Client: An exposed leucine sits among largely polar neighbours at this site on cytidine deaminase. The target sequence is: MIKQIKQLDMKHNELLRLLDKAYCVYSNFHVACILVDDQNKEYQGVNVEFASYPITLCAERNAIGTMITSSNSDHLPVIKQIHLMSDSNDSNASPCGMCRQALWEFSDDSTLITIYYKNQTKKTYQFKQLLPLGFNHKAMTAK

The starting minibinder is: NIESDDYDELEDAAEEVVEENKDKDLSGSELLALLRKKYPDSKAVNAFPEKIIEFLLMQIRQQ

The two are predicted to dock like this:
């Protein structure tokens, strides 16, 4: 109980502070992402919007960029946990299809995603369950 | 499906069992065995593969 409350407050508060750093002047919709790799190292990202909206950089892909740039080992990092927060309090806050595929490139079957809501609730899923039904790259290329 | 409280329950159970065995150098497989012994009918303990237990153990020890 105490540990669960403390863990939610710490990661939730970390994401709240990170959320304020998003550059989202066109939509006013903030997204923050923290990735935790297989060595328990953390990497942050926020969404960055442009006047030409189709080139908007999502928080998740920005966090991947941080992870790759920060890696100094011969070992390619494996994402074990994805922590995501947005301004939304509903399930619409989950990663979009492109961000799911980008995250999957560096994930494995044990990767978890936790979506945090501003009302201090959260939901955790096995990340592979959020991929499109039957259409991962292995299913599309398997013979 | 998508909505599950099972991971929070797993975290709480794992932290409890690790604290109860803090004098031991548990492996992930040993932690899972202890969790299953203590909570044999827990949906949460049986919902996640051992690799998730291994990573959770590492996180608990680094706290």
């Amino acid at each position: 109980m105490i540990k669960q409350i403390k863990q939610l407050d710490m990661k939730h508060n970390e994401l709240l502070r990170l959320l304020d750093k998003a550059y989202c002047v066109y939509s006013n919709f903030h997204v923050a992402c923290i990735l935790v790799d297989d060595q328990n190292k953390e990497y942050q990202g926020v969404n960055v919007e442009f006047a030409s909206y189709p080139i908007t950089l999502c928080a998740e892909r920005n966090a991947i960029g941080t992870m790759i740039t920060s890696s100094n080992s011969d070992h390619l990092p494996v994402i074990k946990q994805i922590h995501l927060m947005s301004d939304s309090n509903d399930s619409n806050a989950s990663p979009c299809g492109m961000c799911r595929q980008a995250l999957w490139e560096f994930s494995d079957d044990s990767t978890l995603i936790t979506i945090y809501y501003k009302n201090q609730t959260k939901k955790t899923y096995q990340f592979k369950q959020l991929l499109p039904l039957g259409f991962n790259h292995k299913a599309m290329t398997a013979k | 499906n998508i909505e599950s409280d099972d991971y929070d329950e797993l975290e709480d159970a794992a932290e409890e069992v690790v604290e109860e065995n803090k004098d031991k150098d548990l492996s992930g497989s040993e932690l899972l065995a202890l969790l299953r012994k203590k909570y044999p009918d827990s949906k949460a303990v049986n919902a996640f593969p051992e690799k998730i237990i291994e990573f959770l153990l590492m996180q608990i020890r680094q706290q």

Consultant: Every structure and outcome here comes from computation, not measurement. Each trial edits the best design so far, the incumbent.

Client: Binder loop residue Phe48 rests on that leucine, target Leu112. Is the Phe48Leu variant a stronger or weaker binder than the start?

Consultant: Predicted weaker, with no reliable placement on the target. Leucine probably covers this patch less well than the ring.

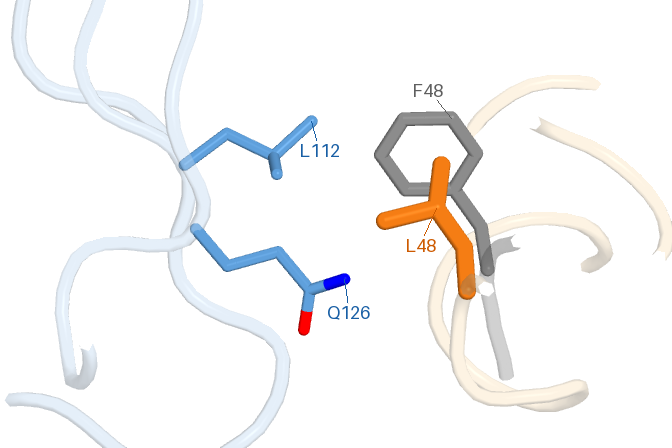
Phe48Leu is overlaid on the earlier pose near target Leu112 and Gln126, with the old side chain gray, the new orange and target residues blue. Here and below, any dashes link polar atoms that lie close in one sampled model; the discussion ignores those that don't recur across predictions.

Client: Binder loop residue Ser4 grazes target Thr124. Say whether Ser4Tyr raises binding.

Consultant: It does in the prediction, and this becomes the incumbent. Tyrosine also only grazes Thr124, so the contacts leave the gain unexplained.

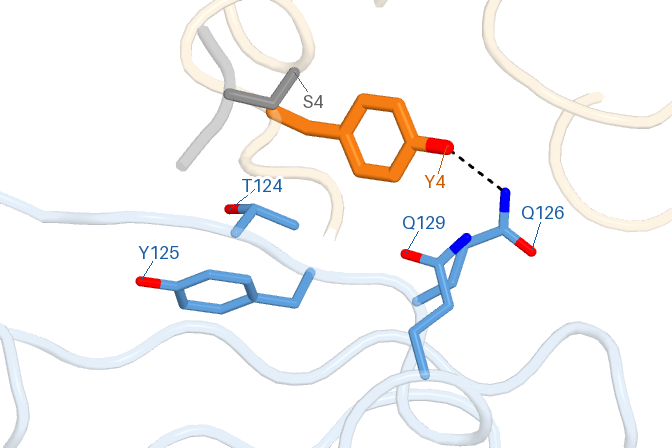
Ser4Tyr is shown with target Thr124, Tyr125, Gln126 and Gln129.

Client: Next door, binder Asp5 brushes target Lys122 and Lys123. Might Asp5Glu weaken binding?

Consultant: Yes, predicted binding is far weaker, and no dependable pose emerges. The charge is unchanged, and such light contacts don't explain the drop.

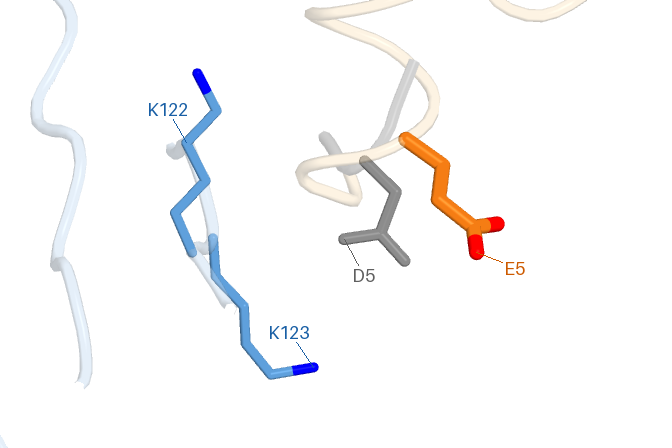
Asp5Glu is overlaid on the earlier pose near target Lys122 and Lys123.

Client: Binder loop residue Glu3 skims target Thr124, while Glu11 in helix 1 hydrogen-bonds to target Gln7. Is Glu3Asn with Glu11Leu worth synthesizing for tighter binding?

Consultant: No, it is expected to bind far worse, and its placement is uncertain. Leucine's side chain cannot hydrogen-bond, which may matter, but either edit could be responsible.

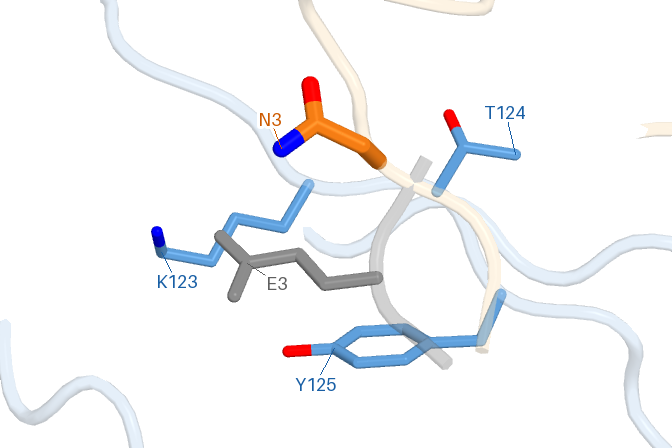
Glu3Asn is overlaid on the earlier pose near target Lys123, Thr124 and Tyr125.

Client: Glu15, in binder helix 1, has no lasting target contact. Is Glu15Ile stronger or weaker than the incumbent?

Consultant: Far stronger by prediction, so it is carried forward. Ile15 lies against target Gln4 and Lys6, probably using the hydrocarbon stems of those polar side chains. Binder Tyr7 and Asp8 now reach target Leu8, and Asp8 gains a salt bridge to target Lys6, although binder Met58 loses target Gln39. Helix 1 seems to settle more closely.

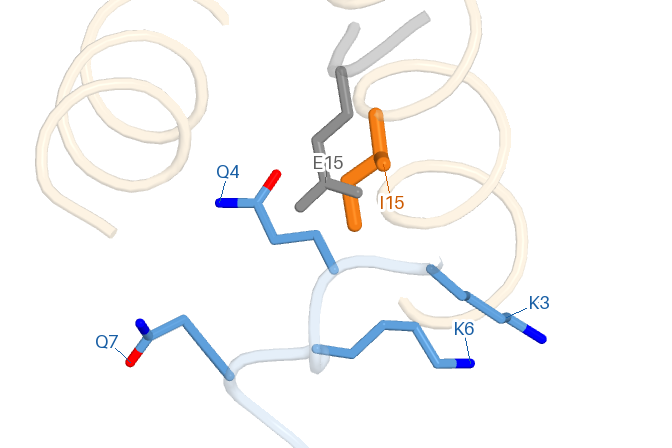
Glu15Ile is shown with target Lys3, Gln4, Lys6 and Gln7.

Client: Binder Asp12, in helix 1, forms a salt bridge with target Lys6. Gln59, in binder helix 4, touches target Gln7 and hydrogen-bonds to Asn40 and Gln81. Say whether Asp12Glu with Gln59His raises binding.

Consultant: It doesn't; modelled binding falls sharply, leaving no trustworthy pose. Both edits alter the reach of polar groups and may misalign them, but their effects can't be separated.

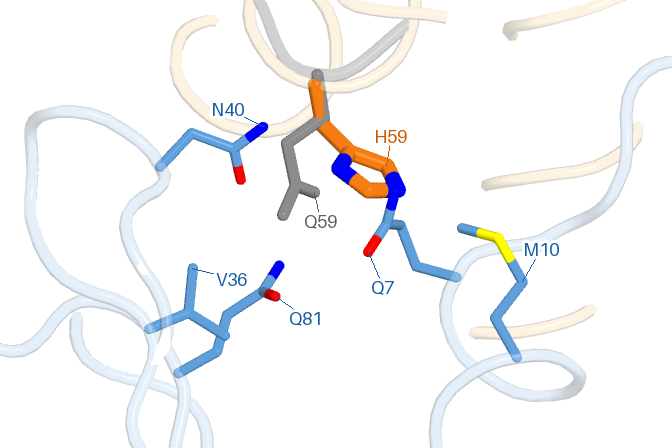
Gln59His is overlaid on the earlier pose near target Gln7, Asn40 and Gln81.

Client: Tyr7, in binder helix 1, nestles against target Leu8, Leu112 and Thr124. I wonder whether Tyr7Leu makes a weaker binder.

Consultant: Yes, a far weaker one is predicted, without a settled pose. Leucine is hydrophobic too, but probably cannot span those residues as the ring does.

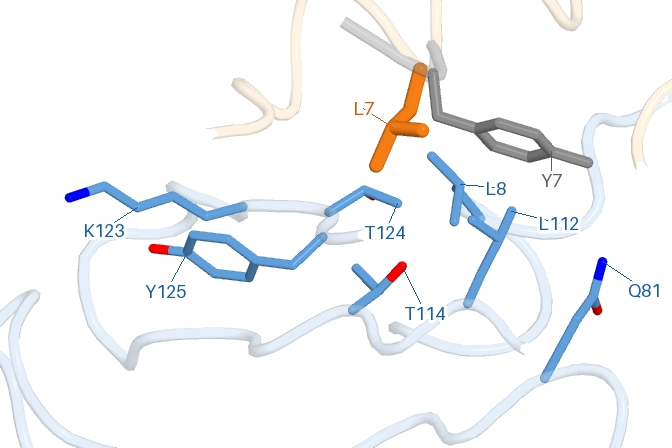
Tyr7Leu is overlaid on the earlier pose near target Leu8, Leu112 and Thr124.

Client: Binder loop residue Ile2 grazes target Tyr125. Asp8, in binder helix 1, pairs with target Lys6 and Lys122 and touches Leu8, close to the target's like-charged Asp9. Is Ile2Tyr with Asp8Trp worth making?

Consultant: No, computed binding is much worse and the placement unreliable. Trading salt bridges for a bulky neutral ring is a plausible cause, though Ile2Tyr may contribute.

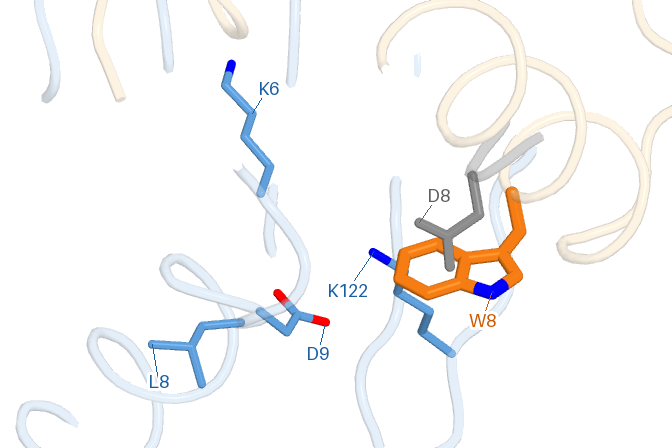
Asp8Trp is shown with target Lys6, Leu8, Asp9 and Lys122.

Client: In the incumbent's opening loop, Glu3 brushes target Tyr125 and Gln129, and binder Tyr4 now rests on target Lys123 and Tyr125. Is Glu3Ser with Tyr4Ser stronger or weaker?

Consultant: Far weaker in the prediction, with no clear docking position. Losing the ring may hurt, consistent with the earlier Ser4Tyr gain, but this trial doesn't isolate it.

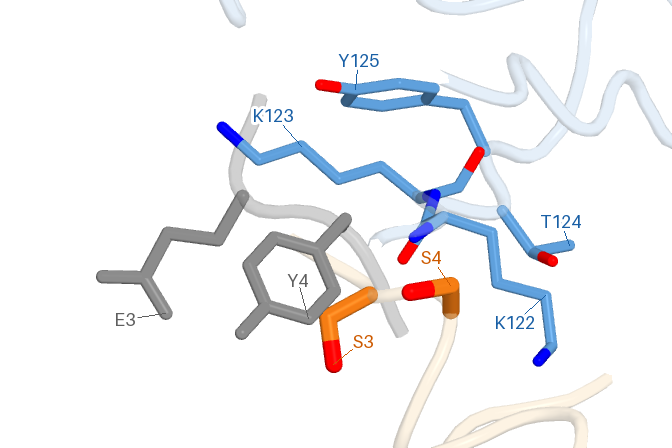
Tyr4Ser and Glu3Ser are overlaid on the earlier pose near target Lys123 and Tyr125.

Client: Binder Asp12 both leans on target Lys6 and pairs with its charge. Say whether Asp12Asn raises binding.

Consultant: It doesn't; it lowers predicted binding. Asn12 holds no persistent contact, binder Tyr7 and Asp8 lose target Leu8, and Asp8 loses its bridge to target Lys6. Asparagine is similar in size but neutral, which suggests the charge helps hold helix 1 in place.

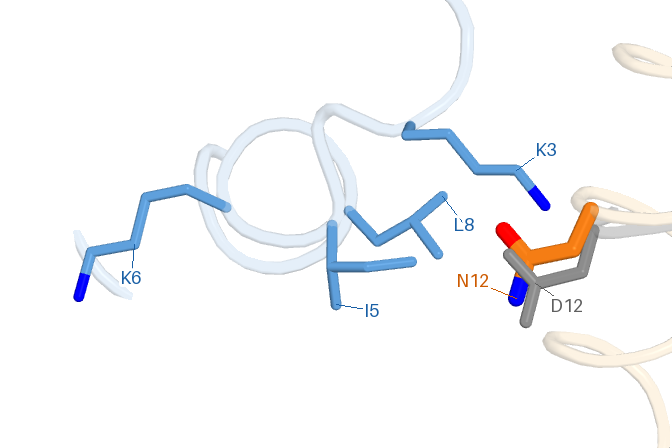
Asp12Asn is shown with target Lys3, Ile5, Lys6 and Leu8.

Client: The binder's terminal Asn1 has no regular partner, while its Glu11 lies against target Lys6 and Gln7, hydrogen-bonding to the latter's backbone. Could you tell me if Asn1Gly with Glu11Leu weakens binding?

Consultant: Yes, greatly, according to the prediction, and the pose is unresolved. Both variants containing Glu11Leu fare badly, which casts suspicion on the lost hydrogen bond, though neither tests that edit alone.

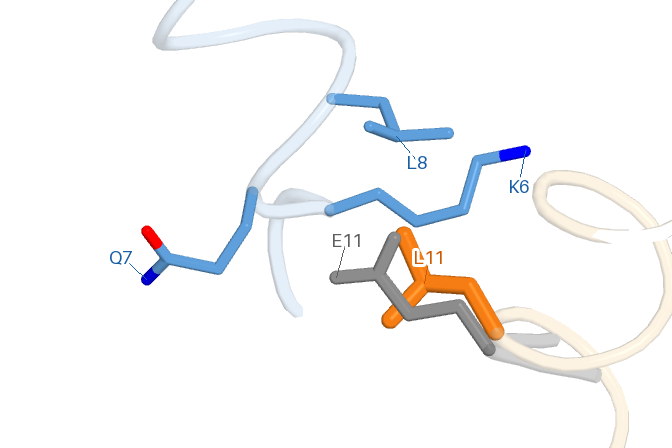
Glu11Leu is overlaid on the earlier pose near target Lys6, Gln7 and Leu8.

Client: Gln62, in binder helix 4, hydrogen-bonds to target Asn40. Is Gln62His worth synthesizing for tighter binding?

Consultant: No, it is expected to bind worse. His62 finds no stable partner, although binder Asp8 gains a backbone hydrogen bond with target Lys6. The stiffer ring probably cannot meet Asn40 as glutamine's flexible arm does.

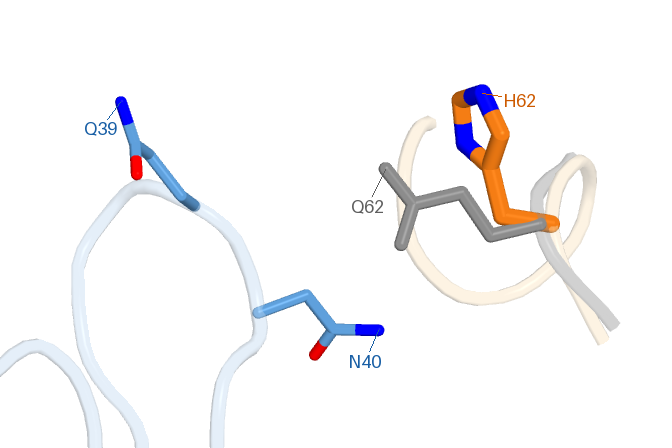
Gln62His is shown with target Gln39 and Asn40.

Client: Phe55, in binder helix 4, covers target Val36, Asp37, Asp38, Lys80 and Gln81, while binder Gln59 bonds to target Asn40 and Gln81. Is Phe55Leu with Gln59Ser stronger or weaker?

Consultant: Predicted far weaker, with no convincing placement. Both side chains shrink, so lost packing, lost hydrogen bonds or both could account for it.

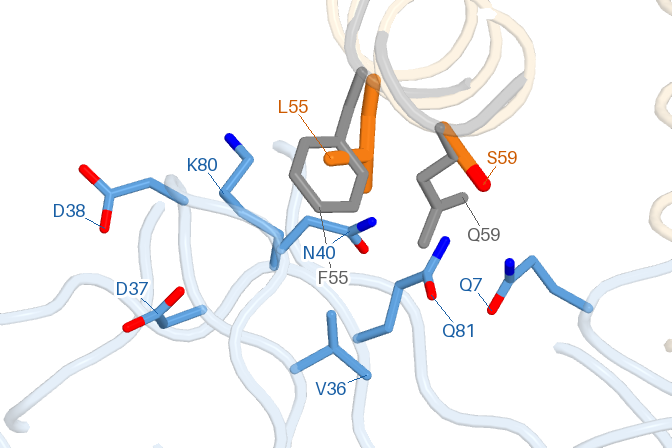
Phe55Leu and Gln59Ser are overlaid on the earlier pose near target Asp37, Asp38, Asn40, Lys80 and Gln81.

Client: Binder Asp5 now shares a backbone-to-backbone hydrogen bond with target Thr124. Ile52, in binder helix 4, contacts target Ser110, Leu112 and Gln126. Say whether Asp5Glu with Ile52Val raises binding.

Consultant: It does in the model, and both edits join the incumbent. Glu5 keeps the backbone bond, Val52 keeps target Ser110 and Leu112 but loses Gln126, and binder Ile2 gains target Gln129. The smaller valine may ease the fit. However, Asp5Glu alone does badly in an earlier incumbent, so context seems to matter and neither edit can take the credit.

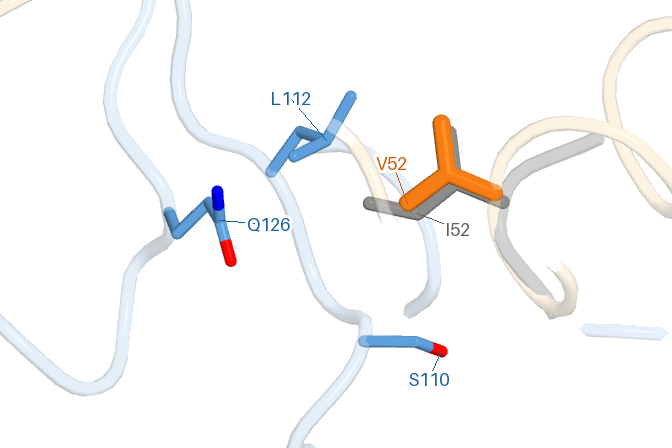
Ile52Val is shown with target Ser110, Leu112 and Gln126.

Client: Binder Tyr7 still sits against target Leu8, Leu112 and Thr124. Might Tyr7Arg make a weaker binder?

Consultant: Yes, much weaker as computed, with no credible pose. A charged tip probably suits those leucines poorly, and arginine, like leucine before it, lacks the aromatic ring.

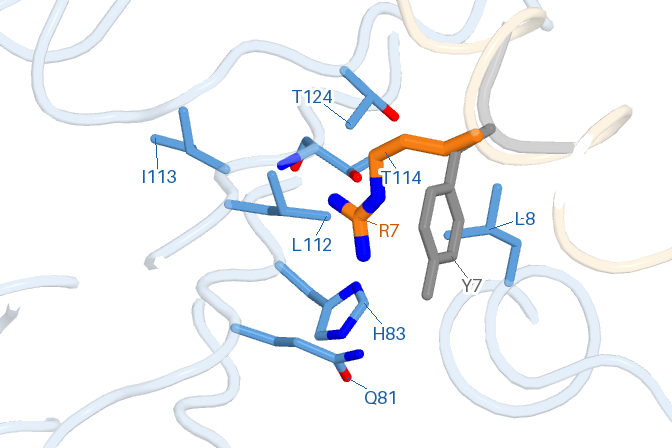
Tyr7Arg is overlaid on the earlier pose near target Leu8, Leu112 and Thr124.

Client: Binder loop residue Pro49 skims target Gln126, and Met58 in helix 4 leans on target Asn40. Is Pro49Asn with Met58Gln worth making?

Consultant: No, far worse binding is predicted, and its position is uncertain. Removing proline may loosen the loop, and glutamine may pack less well than methionine, but the causes remain entangled.

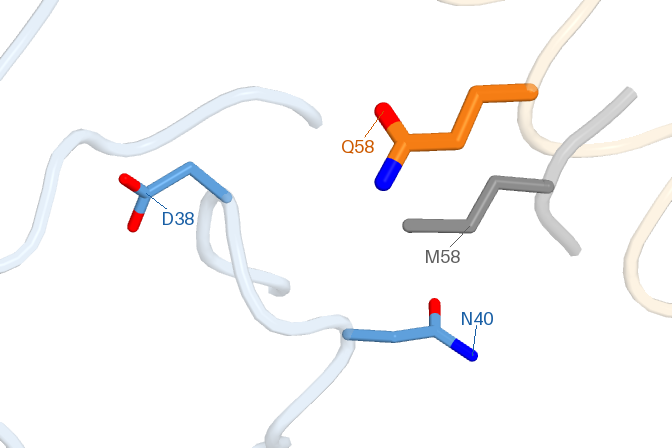
Met58Gln is overlaid near target Asp38 and Asn40.

Client: Which design comes out best overall?

Consultant: The one carrying Ser4Tyr, Asp5Glu, Glu15Ile and Ile52Val, which has a confidently modelled interface and is predicted to bind far better than the start: NIEYEDYDELEDAAIEVVEENKDKDLSGSELLALLRKKYPDSKAVNAFPEKVIEFLLMQIRQQ

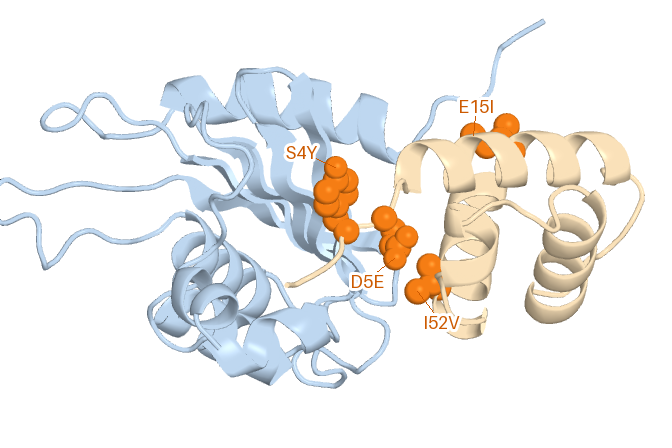
The final complex shows the target in pale blue and the binder in pale orange, with side chains changed from the start as orange spheres.

Client: What does this target want from a binder?

Consultant: The predictions favor aromatic rings at binder positions 7 and 48, around target Leu112, and at position 4, beside target Lys123 and Tyr125. Valine fits at binder position 52, at least alongside Glu5, whose backbone pairs with target Thr124.

Along binder helix 1, they favor hydrophobic Ile15 against target Gln4, acidic Asp8 and Asp12 facing target Lys6, and Glu11 bonding to the target's backbone. In helix 4, they favor Gln62 reaching target Asn40. The binder's broad Phe55, nonpolar Met58 and hydrogen-bonding Gln59 also look worth keeping, though that evidence comes from paired edits.

They argue against replacing the rings near target Leu112, neutralizing the acids near target Lys6, or swapping the interface glutamines for shorter or stiffer side chains.